Target, the ribbon-helix-helix antitoxin protein of an Aneurinibacillus toxin-antitoxin system: MSEKRMRKSPATAIQREVNKRKKSEWIESAWPVFKAERFEMAGALFDCEANAELTKQEVKQKLDAYLHPKEDKNVNSTN

Starting binder, a nanobody (VHH): QVQLVESGGGLVQPGGRLRLSCAASGFTDNIYSMQWYRQSPGTERELVAAILMIGDFTDYGDSVKGRFTISRDNAKTTVYLEMNSLKPEDTATYYCSARKRAVRYWGRGTQVTVSS

Predicted structure:
């Protein structure tokens, strides 16, 4: 990796682990990424430490569980 | 029979203050969060403030941040909205909302009018 305007280098600027972001970043991205309100995301992640890092998949699973907990009686949908 | 009952709305002059209350009743399980929304005629309802009933999170709409404060009293299952430095643009019907999982409940609303 050498030049700024070069063909290859920008990967470093976006090489923070693209699979993981901080809890606060997911709360700020709740709407653009998941079409969820910030308070919904904060609720879904309430038991995560402030500096926890999660992948999008982990966050999606927590958000779905928070909003639509599984019910054994009818698997078609929650509420 | 779940109910949300808002109170505290009224007419105030610009720069004035109001305190809204929303009492929730009929919930046998914990409510996850409560919110205040507002709506003016011809507009979509917008989030004003939100608070988790478990944990330590509040959020505010950009236009009210620094002027409004949401708080809660879990013993009464009640949330409050302290509204300071009111502007004519704050004129709206204010609705209380409660979330339990994906289910959302709404109050009937209380009118706030800021006018000279």
């Amino acid at each position: 990796m050498s030049e700024k305007r070069m063909r290859k280098s920008p990967a470093t600027a976006i090489q923070r682990e693209v699979n993981k972001r901080k809890k606060s970043e997911w709360i700020e991205s709740a709407w653009p990424v998941f079409k969820a309100e910030r308070f919904e995301m904060a609720g879904a992640l309430f038991d995560c430490e402030a500096n926890a890092e999660l992948t999008k998949q982990e966050v999606k699973q927590k958000l779905d569980a928070y909003l639509h907990p599984k019910e054994d009686k009818n698997v078609n949908s929650t509420n | 029979q779940v109910q949300l009952v808002e109170s505290g709305g009224g007419l105030v002059q610009p720069g004035g203050r109001l305190r809204l209350s929303c009492a929730a009743s009929g919930f046998t399980d914990n409510i996850y969060s409560m919110q205040w929304y507002r709506q003016s005629p011809g507009t979509e309802r917008e989030l004003v403030a939100a608070i988790l009933m478990i944990g330590d999170f509040t959020d505010y709409g950009d236009s009210v941040k620094g002027r409004f404060t949401i708080s809660r009293d879990n013993a009464k299952t009640t949330v409050y909205l302290e509204m300071n430095s009111l502007k004519p643009e704050d004129t709206a019907t204010y609705y209380c909302s409660a979330r339990k999982r994906a289910v959302r409940y709404w109050g009937r609303g209380t009118q706030v009018t800021v006018s000279s």

The site is mostly helical. The binder's CDR2 covers target residues I27, R38, F39, A42, G43 and F46, CDR1 touches F39 and Y66, and CDR3 reaches E40, L67 and P69. Numbering runs sequentially along each chain and follows no antibody scheme. All structures and binding outcomes are computed predictions, not measurements. Every mutation is in the binder, and each variant is compared with the baseline, the best design so far.

D59W replaces a CDR2 aspartate that forms a salt bridge with target R38. Its predicted affinity trails that of the baseline, here the starting design. The variant has no reliable pose, but tryptophan cannot pair charges with arginine, which is the likely cost.

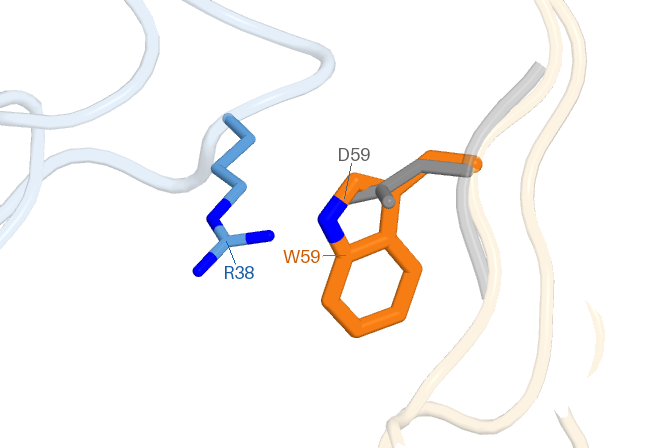
D59W overlaid on the baseline pose near target R38, with the old side chain gray, the new one orange and target residues blue. Each close-up shows one of several predicted models, with close polar atoms joined by dashes; only those that persist from model to model count as bonds in the text.

I54W/F57A changes two CDR2 residues: I54 rests on target F46, and F57 on I27, R38, F39 and A42. The pair is computed to bind far worse than the baseline. No dependable pose emerges. Losing the broad phenyl surface and adding a bulky indole could each be responsible.

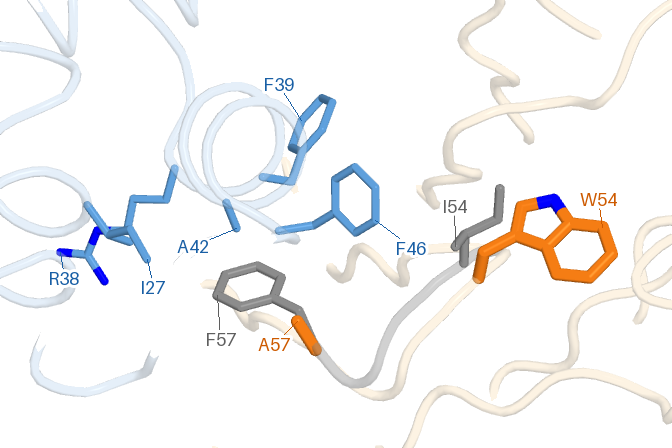
I54W/F57A overlaid on the baseline pose, with target I27, R38, F39, A42 and F46.

L52M alters the CDR2 leucine lying against target A42 and G43. According to the model, it decreases binding and leaves the placement uncertain. These small target residues expose the helix surface, which a compact, branched leucine may fit better than a longer, flexible chain.

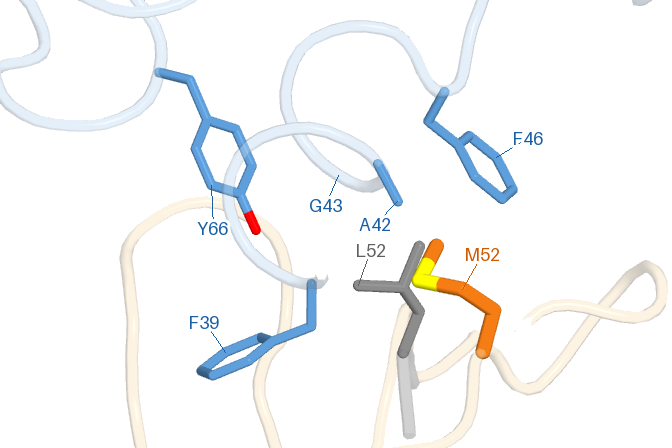
L52M with target F39, A42, G43, F46 and Y66.

D59Y puts tyrosine in place of the aspartate paired with target R38. In predicted binding, the variant is far inferior to the baseline, and its pose is unresolved. Both aromatic replacements lose ground, suggesting that a ring cannot stand in for the negative charge.

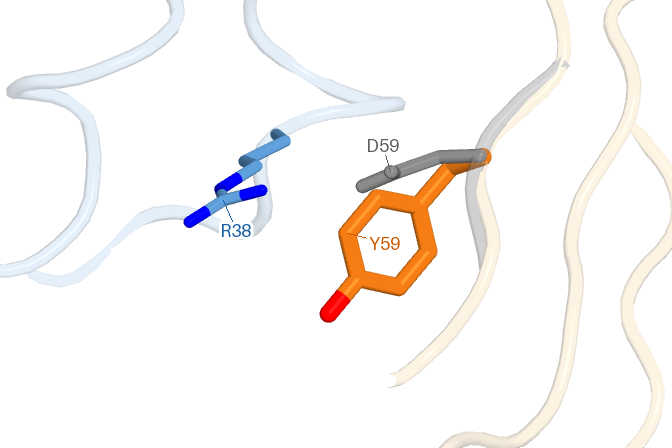
D59Y overlaid on the baseline pose near target R38.

L52F/V103S replaces the leucine on target A42 and G43, along with a CDR3 valine that has no stable target contact. Predicted affinity falls. F52 touches A42 and F46, while S103 stays out of contact. The binder shifts: its L47 meets target E37 and its R101 forms a salt bridge with target D47, but its Y32 leaves target Y66. The ring may be too large for this spot, although V103S could also contribute.

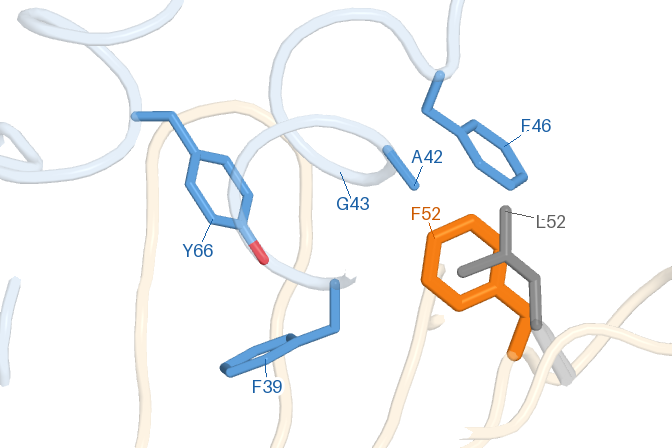
L52F with target F39, A42, G43, F46 and Y66.

F57M removes the ring that spans target I27, R38, F39 and A42. Its predicted affinity falls far short of the baseline's, with no trustworthy pose. Methionine is also hydrophobic, so the flat, rigid shape of phenylalanine probably matters.

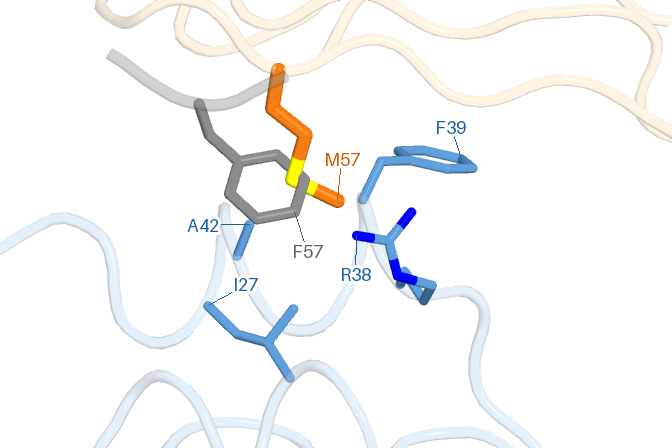
F57M with target I27, R38, F39 and A42.

Y32L/Q35R changes CDR1, where Y32 lies against target Y66 and Q35 against target F39. The computed binding is far worse than the baseline's, and the binder cannot be placed reliably. Losing an aromatic contact or crowding F39 with a long, charged chain might explain this, but the effects cannot be separated.

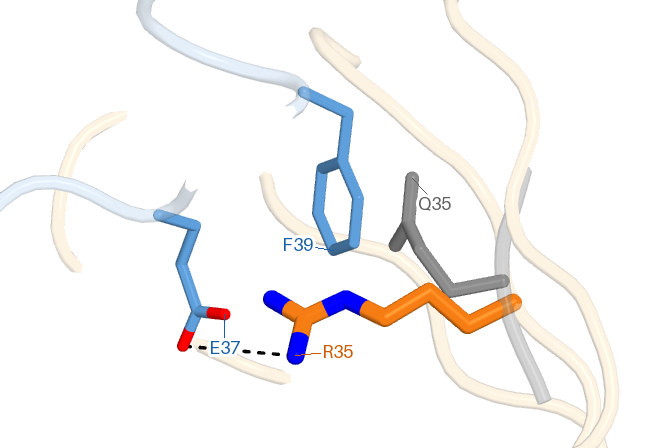
Q35R with target E37 and F39.

R101G/R104Y replaces two CDR3 arginines: R101 rests on target P69, and R104 only grazes F39 and E40. According to the model, the pair increases binding, and it becomes the baseline. Y104 hydrogen-bonds to target E40, while G101 brushes Y66, L67 and P69. Tyrosine plausibly suits a spot with an acid beside an aromatic ring, though neither mutation is tested alone.

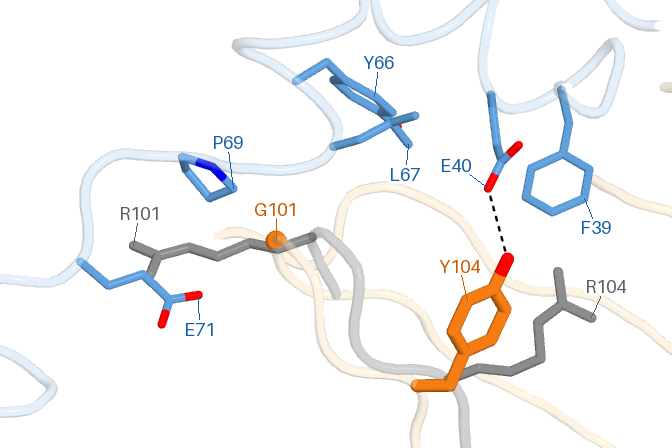
R101G/R104Y with target F39, E40, Y66, L67, P69 and E71.

G101N gives a side chain to the glycine that brushes target Y66, L67 and P69. In predicted binding, this variant is superior to the baseline and replaces it. N101 has no persistent target contact, but binder R99 gains a hydrogen bond to the backbone of target Y66. The benefit may be indirect, with a less flexible residue helping to set the loop's shape.

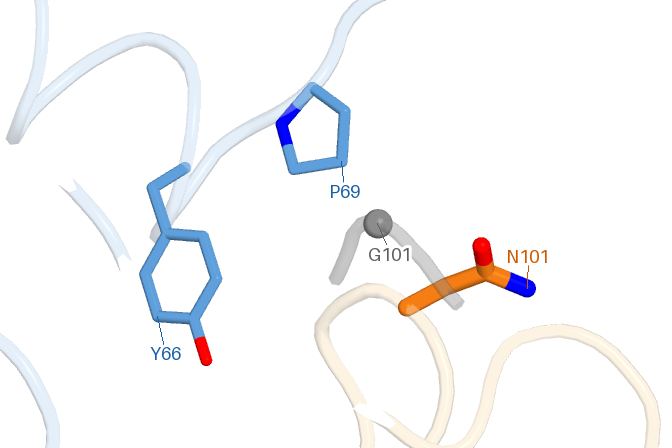
G101N with target Y66 and P69.

R99Y replaces a CDR3 arginine that now lies against target Y66 and L67 and hydrogen-bonds to the backbone of both. Predicted affinity rises, and the mutation is carried forward. The pose shifts, and Y99 keeps both packing contacts and the bond to Y66. A rigid ring probably complements this hydrophobic patch better than a flexible, charged chain.

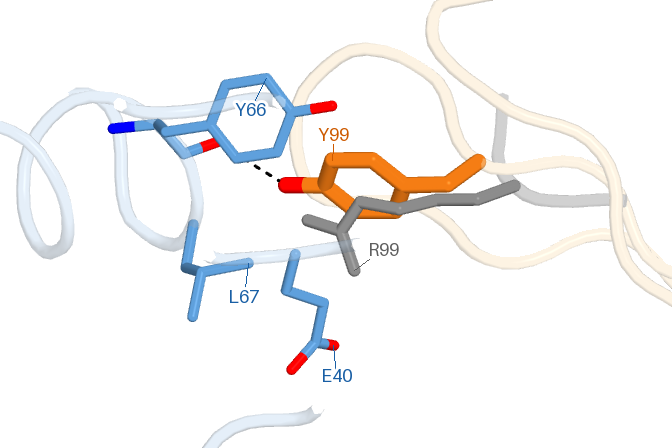
R99Y with target E40, Y66 and L67.

Y104N shortens the residue that, in the current baseline, packs against target F39 and hydrogen-bonds to E40. Its predicted affinity lies far below the baseline's. N104 holds neither contact, which suggests that a polar group needs tyrosine's reach and ring surface to be useful here.

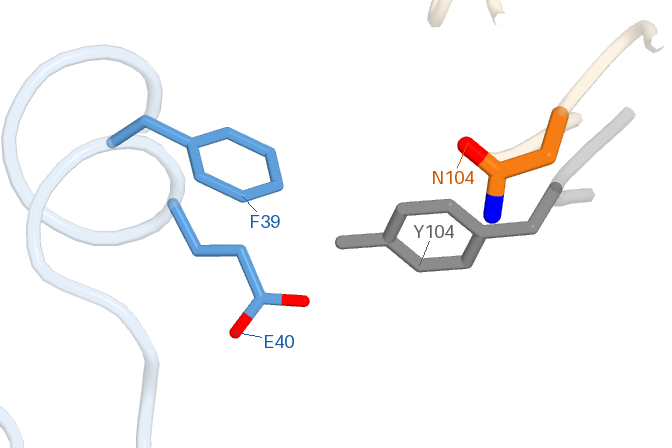
Y104N with target F39 and E40.

I54V trims one carbon from the side chain on target F46. Computed binding is about equivalent, so the baseline keeps I54. V54 still touches F46 in a shifted pose, and the extra carbon appears dispensable.

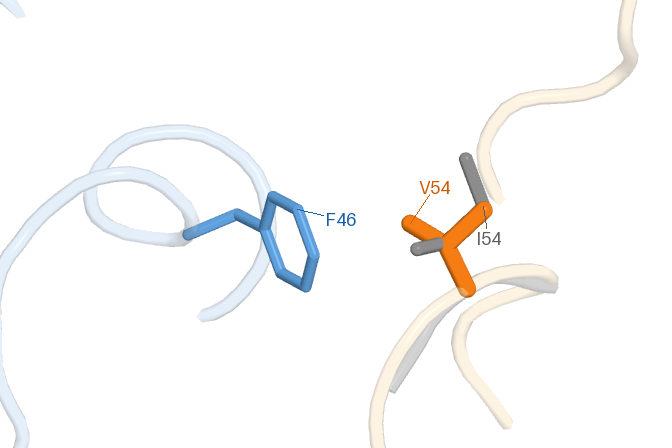
I54V with target F46.

G55P/Y99R changes a CDR2 glycine that skims target F46 and restores arginine in place of the tyrosine on Y66 and L67. According to the model, binding decreases sharply. P55 packs against F46, and R99 makes the same kinds of contact as Y99. As the pose shifts, binder S33 and L52 reach target F39, but L52 loses G43 and I54 loses F46. Undoing R99Y probably accounts for some of the drop, and proline may also distort CDR2.

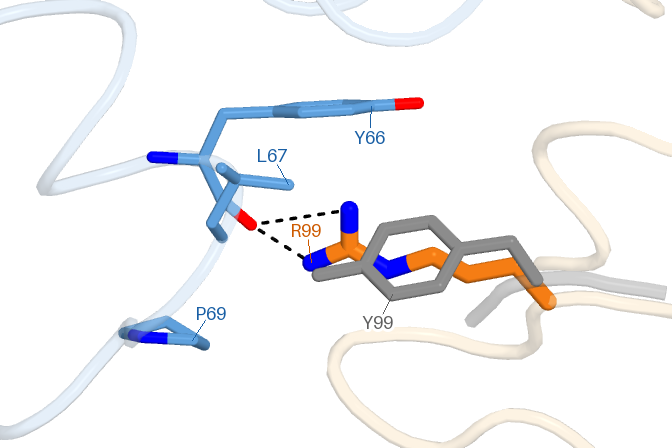
Y99R with target Y66, L67 and P69.

I54L moves the branch point of the side chain on target F46. The variant is predicted to bind roughly on par with the baseline and is not adopted. L54 retains the contact as the pose shifts, so F46 seems to accept several aliphatic shapes.

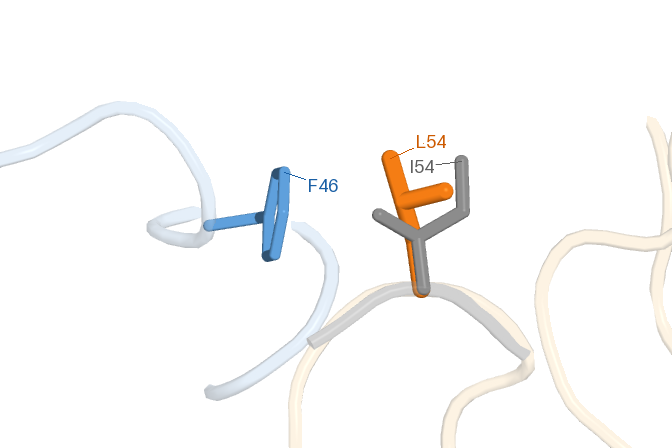
I54L with target F46.

D29T removes a CDR1 charge that has no stable target contact. Predicted affinity holds about steady, and the baseline stays. The pose shifts, but T29 also makes no lasting contact, consistent with a position outside the interface.

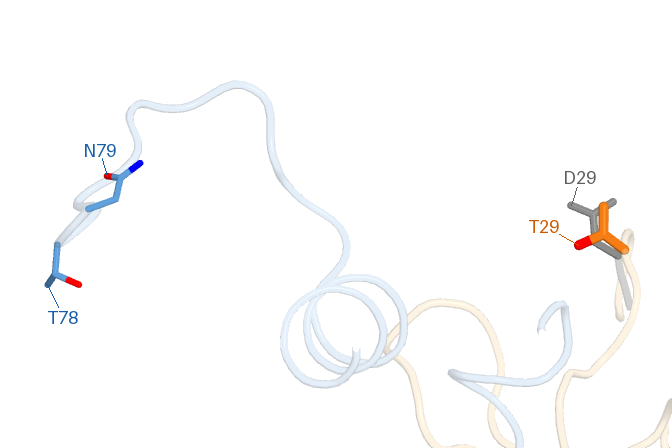
D29T with target T78 and N79.

Y99H places a smaller ring where tyrosine touches target Y66 and L67 and bonds to the Y66 backbone. Its predicted affinity roughly equals that of the baseline, which keeps Y99. In a shifted pose, H99 retains only the packing against Y66, and binder A102 loses target P69. The contacts do not explain the tie, though a ring against Y66 may matter more than the hydrogen bond.

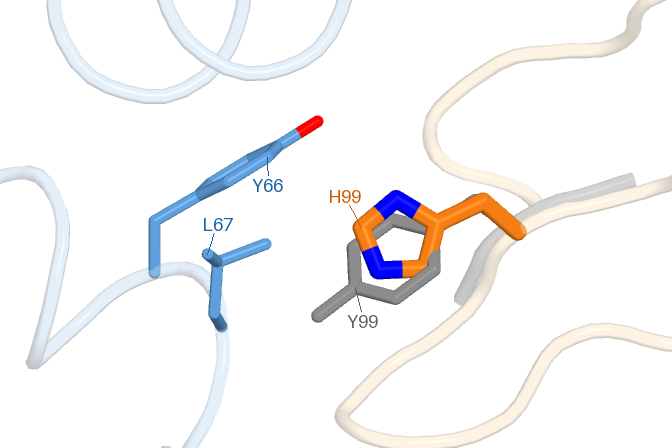
Y99H with target Y66 and L67.

A50M enlarges a CDR2 alanine that sits against target F39. It is computed to bind far worse than the baseline, and no reliable pose results. Binder Q35, L47, F57 and Y104 also surround F39, so there is probably no room for methionine.

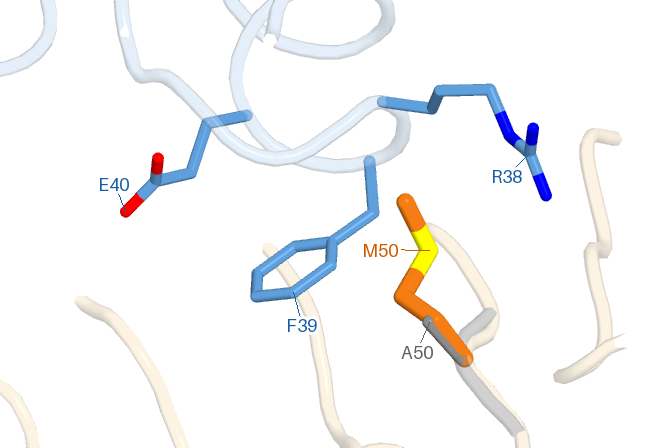
A50M overlaid on the baseline pose, with target R38, F39 and E40.

The best design carries R99Y/R101N/R104Y, all in CDR3. It is predicted to bind far better than the starting design, and its modelled interface is well defined.

Final sequence: QVQLVESGGGLVQPGGRLRLSCAASGFTDNIYSMQWYRQSPGTERELVAAILMIGDFTDYGDSVKGRFTISRDNAKTTVYLEMNSLKPEDTATYYCSAYKNAVYYWGRGTQVTVSS

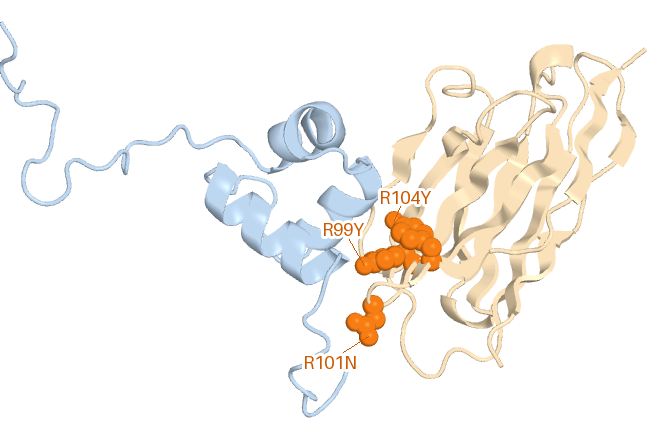
The final complex, with the target pale blue, the binder pale orange and the side chains that differ from the start as orange spheres.

The predictions favor a binder that encloses target F39 closely, using Q35, L47, a small A50 and the rings of F57 and Y104. In CDR2, they favor leucine at 52 over target A42 and G43, an acid at 59 opposite R38, and isoleucine, valine or leucine at 54 against F46. In CDR3, they favor tyrosine at 104 to reach both F39 and E40, tyrosine or histidine at 99 against Y66, and asparagine over glycine at 101, probably for loop shape. Binder Y32 and A102 complete the interface on target Y66 and P69.

The predictions disfavor extra bulk at 50, methionine at 52 or 57, aromatics at 59, arginine at 99 and a short polar residue at 104. I54W/F57A, L52F/V103S, Y32L/Q35R and G55P/Y99R are also disfavored as pairs, with each mutation's share unresolved.